The target is a HEPN domain-containing protein from Micrococcales: MSPWAQGITTVDTLVGQGQLERVPVNADAAASMIAQARRHLVSAETLAPSDVVLAYDALHAANRKALTAVLLAQGLRPTRAGGHTAVHEAARAQLDPPLGKVVAPYSRIRRIRNAGDYLDDITSTTEDVLADLPLCRAIVDAAAKVLGHMPPY

The starting design is a 94-residue minibinder: SDYDNDNYAYAIHITPLAGGRLRVVLADKGEKDPEEHGIVVETSAAIFEAIKEEDRDFFAKNSVVGESGKTIYFKKDASLAKIQNFLLTLLMKS

Backbone model:
């Protein structure tokens, strides 16, 4: 079967620019990243009453690992140059439609996490973490659901 | 048959399952083991028909239904991205 065709031009560009790289397909590593993402969601819920900044770190890590797992299942990995941006760009290109609304919170959660590093823009509350938790769980669940259905690159 | 030529490249195979569900498999035309080498999703017959109807012009232009009614063949110049997206949509709405 041909590689996943939706978004293939975007993925080809990211690989050609050195933002993604080809690696052997590793289904076990992909499954492990989903499991790690789920543990991060549990951590975020636990941290929400006492450490909102670290809770958002955990939410962002869950989202990033979930989308990285989708790439690993296809034999792709973000490089240092591509970082979290390449992961998100690839996910949007390959999965939207129909997952655009499901994946859309990724950028906002990343920005909130980044603001927490500087404390000058932090306005998030325990309630905000708890409201964002199901949105992040939806990203992880969607990634886990599509993981085994996308042909290798 | 009309689809046994170089103008067709992909097939969706549809297997009825219990409870009004379907196993839907996209593979290369002529693939000997579509469930191993293709994209396999399960969905309901109702979801399958609704999503297919949303894109009826694409299917009419780019595909033919096999004699059994259980296989849909796609022209080689049909957008594989749209065919794969159809399967992804079935998966996510199931």

The site brings together the target's N-terminal loop (Met1 to Gln6), a helix end and loop (Gln94 to Leu99), and its C-terminal stretch (Lys145 to Pro151). The binder meets it with its second helix and neighboring strands. All structures and outcomes here are computed, not measured. Each trial mutates the best design so far, the incumbent, and is compared with it.

Binder strand residue Ile39 rests on target Trp4 and Pro151. In the binder's helix, Gln84 meets target Trp4 and Ala5, and Leu91 meets Lys145, Val146 and His149. What do I39Y, Q84Y and L91V do to the interaction? They are predicted to loosen it greatly, leaving no reliable bound structure. Two added rings may crowd target Trp4, though the mutations cannot be judged separately.

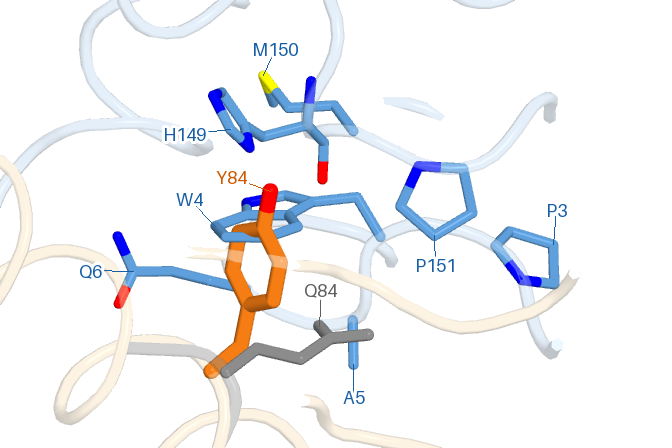
Q84Y is laid onto the earlier pose near target Trp4, Ala5 and Pro151, with the old side chain gray, the new one orange and target residues blue. The close-ups each come from a single predicted structure, whose polar contacts are dashed; the description keeps to bonds found in a majority of the models.

Besides Ile39 on target Trp4, the binder has Ala81 against target Ala5 and Gln6, and Leu88 among target Trp4, Leu95, Pro98 and Val146. Are I39V, A81R and L88V a good idea for binding? Predicted binding drops sharply, and the binder's placement becomes uncertain. The shorter valines may underfill hydrophobic space, and arginine may be too large for its spot.

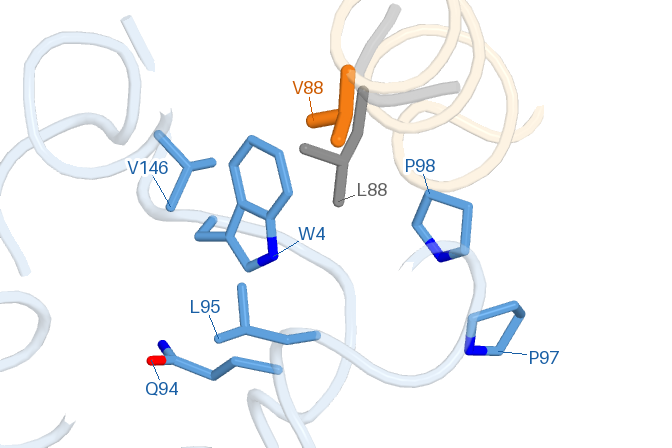
L88V is shown with target Trp4, Leu95, Pro98 and Val146.

On the binder's second strand, Leu26 lies against target Met1 and Ala27 grazes it. How would L26F and A27V, with L88I in the hydrophobic patch, change engagement? They weaken it in the model. The strand contacts persist, but binder Ile88 keeps only target Trp4 and Pro98, and binder Ile39 loses Trp4. Isoleucine branches nearer the backbone than leucine, which may explain its shorter reach.

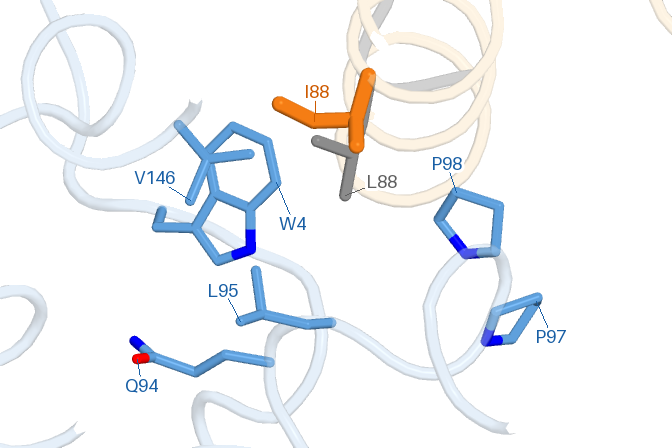
L88I is shown with target Trp4, Leu95, Pro98 and Val146.

Binder Leu80 touches target Ala5, two helical turns before Leu88 and its nonpolar neighbors. Should we worry about L80P with L88K? Yes, binding is predicted to worsen greatly, with no dependable pose. Proline can disturb a helix, and lysine would bring charge into a greasy patch, so either could be responsible.

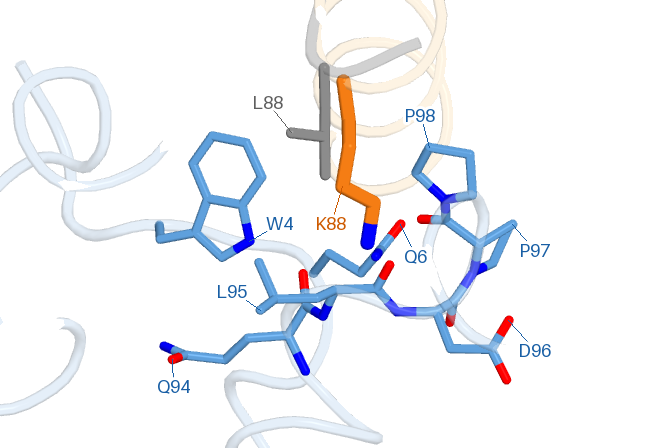
L88K is laid onto the earlier pose near target Trp4, Leu95 and Pro98.

Binder Val40, on the third strand, hydrogen-bonds through its backbone to target His149, while binder Ala27 skims target Met1 and binder Ala81 meets target Ala5 and Gln6. What is the expected outcome of A27G, V40I and A81M? Probably much diminished binding, and no trustworthy complex emerges. Glycine may loosen the sheet, or methionine may crowd the target's loop.

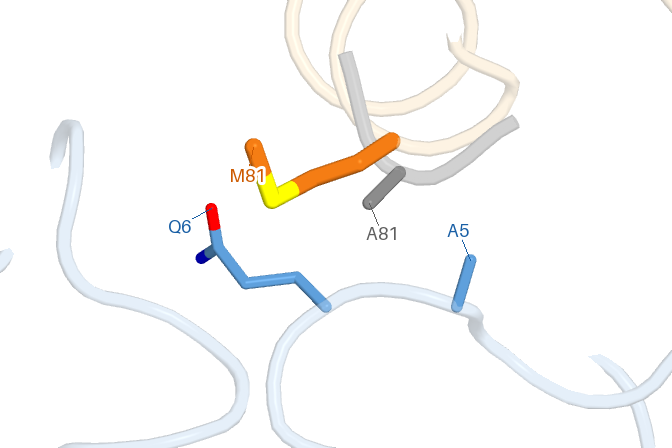
A81M is shown with target Ala5 and Gln6.

Binder leucines 26, 80 and 88 contact target Met1, Ala5 and the Trp4 patch, respectively. Would dropping L26M, L80F and L88Y from the panel mean missing a better binder? No, predicted binding declines steeply, and the binder finds no convincing position. The aromatic rings may be too bulky where leucine fits.

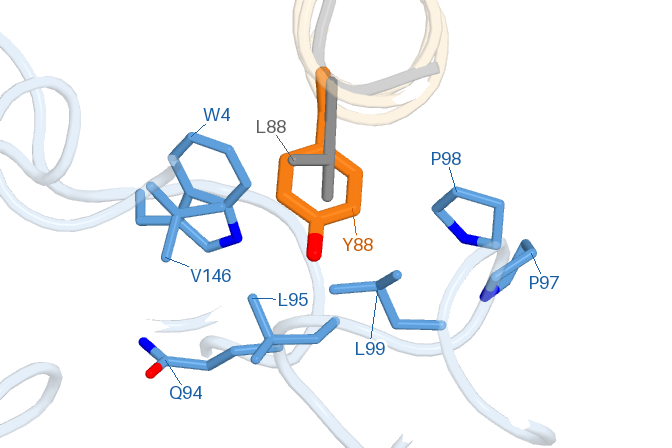
L88Y is shown with target Trp4, Leu95, Pro98 and Val146.

Binder Ala27 only brushes target Met1, whereas binder Ala81 sits against target Ala5 and Gln6. What do A27L and A81G do to the interaction? They loosen it, by prediction. Binder Leu27 finds no lasting contact, Gly81 hardly reaches the target, and Leu26 loses target Met1, although binder Gln84 gains a hydrogen bond to the backbone of target Pro3. Glycine may cost both packing and helix stability.

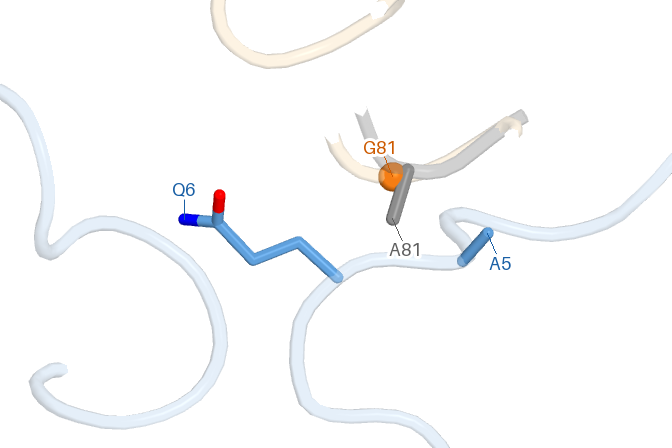
A81G is shown with target Ala5 and Gln6.

Binder Ile39 and Gln84 flank target Trp4, with Gln84 also hydrogen-bonded to the target's Ala5 backbone and binder Val40 to target His149. Are I39K, V40L and Q84L a good idea or a bad one? A bad one in the model: binding falls heavily and no clear pose remains. Lysine beside the target's Trp4 and Pro151 rings is a plausible cause, though not an isolated one.

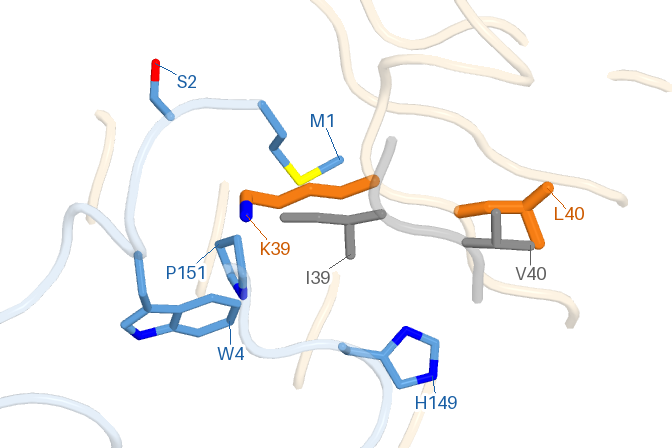
I39K and V40L are shown with target Trp4, His149 and Pro151.

Binder Met92, late in the helix, touches target Leu99, Ala142 and Lys145; binder Asp4 and Leu87 make no lasting target contact. How would D4S, L87M and M92I change engagement? They are predicted to strengthen it, and this variant becomes the incumbent. Binder Ile92 shifts to target Pro98 and Leu99, Ser4 and Met87 stay clear, and Gln84 loses its packing against target Ala5. Compact isoleucine may suit that nonpolar loop, but all three mutations share the result.

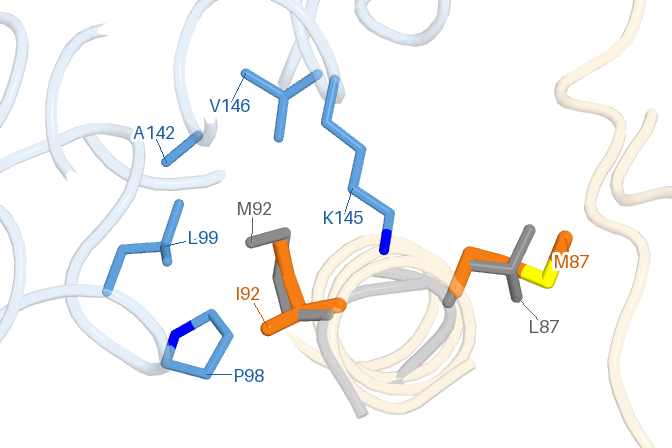
M92I and L87M are shown with target Pro98, Leu99, Ala142 and Lys145.

Binder Leu91 lies along target Lys145, Val146 and His149, its backbone bonded to Lys145, while binder Asp55 and Ser68 are off the interface. Should we worry about D55N, S68D and L91V? No, they seem to leave predicted binding alone, and the incumbent stays. Binder Val91 keeps target Lys145 and His149, the backbone bond passes to binder Ile92, and binder Leu88 loses target Leu95. The gains and losses may roughly cancel.

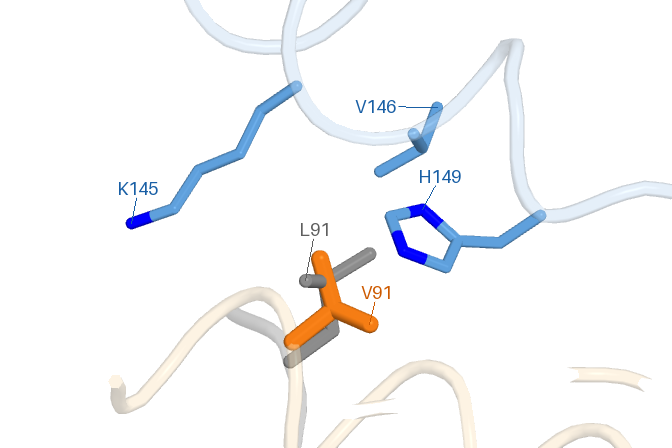
L91V is shown with target Lys145, Val146 and His149.

Binder Thr89 just grazes target Pro98. What is the expected outcome of T89I alongside the same D55N and L91V? Probably improved binding, so all three pass into the new incumbent. Binder Ile89 now presses on target Pro98 and binder Gln84 reaches target Met1. The Lys145 bond again moves to binder Ile92, while binder Leu88 loses target Leu95 and Pro98. Replacing a hydroxyl with hydrocarbon beside proline's ring is the likeliest benefit, although this trial also differs from the previous one by omitting S68D.

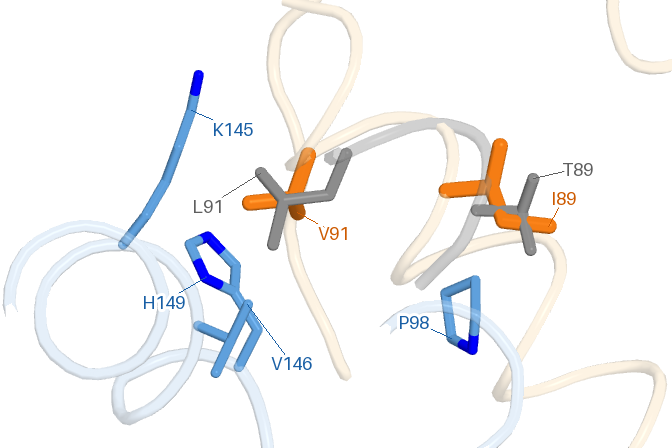
L91V and T89I are shown with target Pro98, Lys145, Val146 and His149.

Binder Leu26 contacts target Met1, Ala81 contacts target Ala5 and Gln6, and Ile89 covers target Pro98. Would dropping L26I, A81G and I89V mean missing a better binder? No, computed binding is far weaker. Binder Ile26 and Val89 keep their partners and Leu88 regains target Pro98, but Gly81 again makes only faint contact. These shifts hardly explain so large a fall; a more flexible helix may contribute.

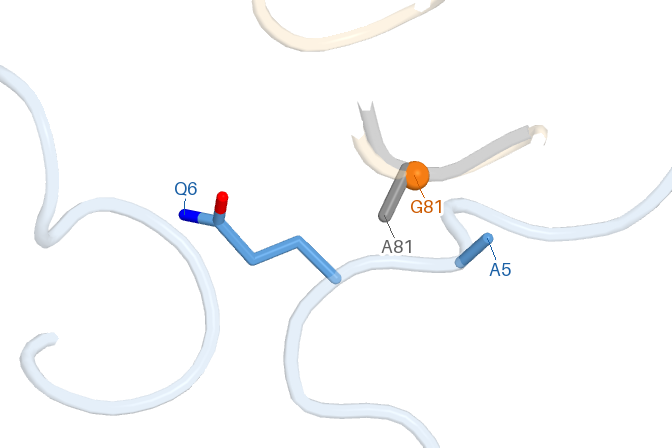
A81G is shown with target Ala5 and Gln6.

Binder Leu80 meets target Ala5, Gln84 touches target Met1 and Trp4 and bonds to the Ala5 backbone, and Val91 meets target Lys145 and His149. What do L80W, Q84V and V91Y do to the interaction? They loosen it drastically in the prediction, leaving the pose unresolved. Large rings at both ends of the helix may keep it from seating.

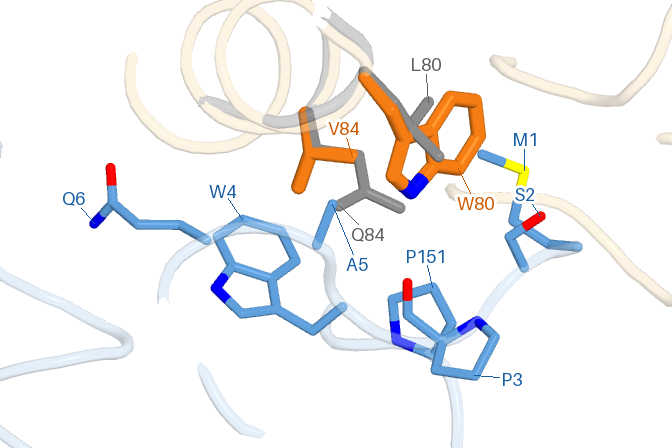
Q84V and L80W are laid onto the earlier pose near target Met1, Trp4 and Ala5.

Binder Ser79, in the loop just before the helix, has no stable target contact, and Gln84 still holds the target's N-terminal loop. Is S79D with Q84V a good idea? Yes, predicted affinity rises, and both enter the incumbent. Binder Val84 gives up the hydrogen bond and nestles against target Trp4 and Ala5. Binder Ile39 gains target Met1 and Trp4 but loses His149, Asn85 adds packing against target Gln6, and Ala81 loses its contacts. Valine may let the target's loop settle closer, while Asp79, still out of contact, may cap the helix. The previous loss therefore points toward its aromatic mutations.

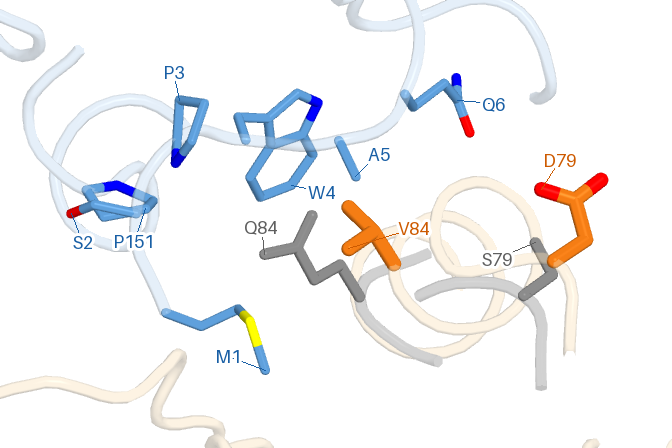
Q84V and S79D are shown with target Met1, Trp4, Ala5 and Gln6.

Binder Tyr10, on the first strand, lies against target Met1, and Val91 now touches target Lys145, Val146 and His149. How would Y10L and V91I change engagement? They weaken it in the model. Binder Ile91 keeps the same partners, but Leu10 scarcely reaches target Met1, and binder Asp28, Ile39 and Leu80 all lose it. The tyrosine ring may help hold that methionine in place.

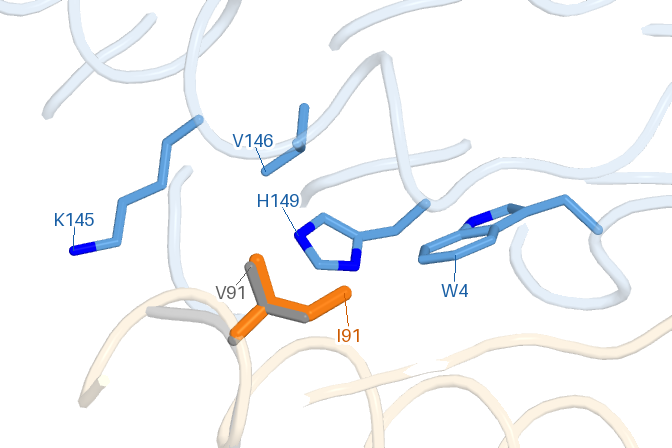
V91I is shown with target Lys145, Val146 and His149.

The best design carries D4S, D55N, S79D, Q84V, L87M, T89I, L91V and M92I. It is predicted to bind far better than the start, with a confidently modelled interface: SDYSNDNYAYAIHITPLAGGRLRVVLADKGEKDPEEHGIVVETSAAIFEAIKEENRDFFAKNSVVGESGKTIYFKKDADLAKIVNFMLILVIKS

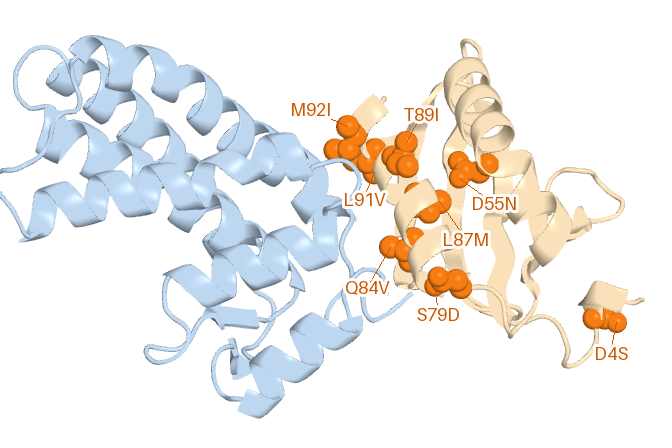
The final complex shows the target in pale blue, the binder in pale orange and the side chains that differ from the start as orange spheres.

For this target, the predictions favor a binder helix with compact aliphatic side chains: Val84 against target Trp4 and Ala5, Leu88 in the Trp4, Leu95, Pro98 and Val146 patch, Ile89 and Ile92 at the Pro98 loop, and valine or leucine at 91 beside Lys145 and His149. Binder Tyr10, Leu26, Asp28, Ile39 and Leu80 surround target Met1, with Ile39 also covering Trp4 and Pro151. Hydrogen bonds secure the edges, from binder Asn85 to target Gln6 and Pro97, and from the binder's backbone to target Met1, Lys145 and His149.

The predictions disfavor replacing binder Ile39, Ala81 or Leu88, especially with charged side chains, and disfavor aromatic rings at 80, 84, 88 or 91 and glycine or proline early in the helix. Because every mutation was tested in company, these are patterns across variants rather than separate effects.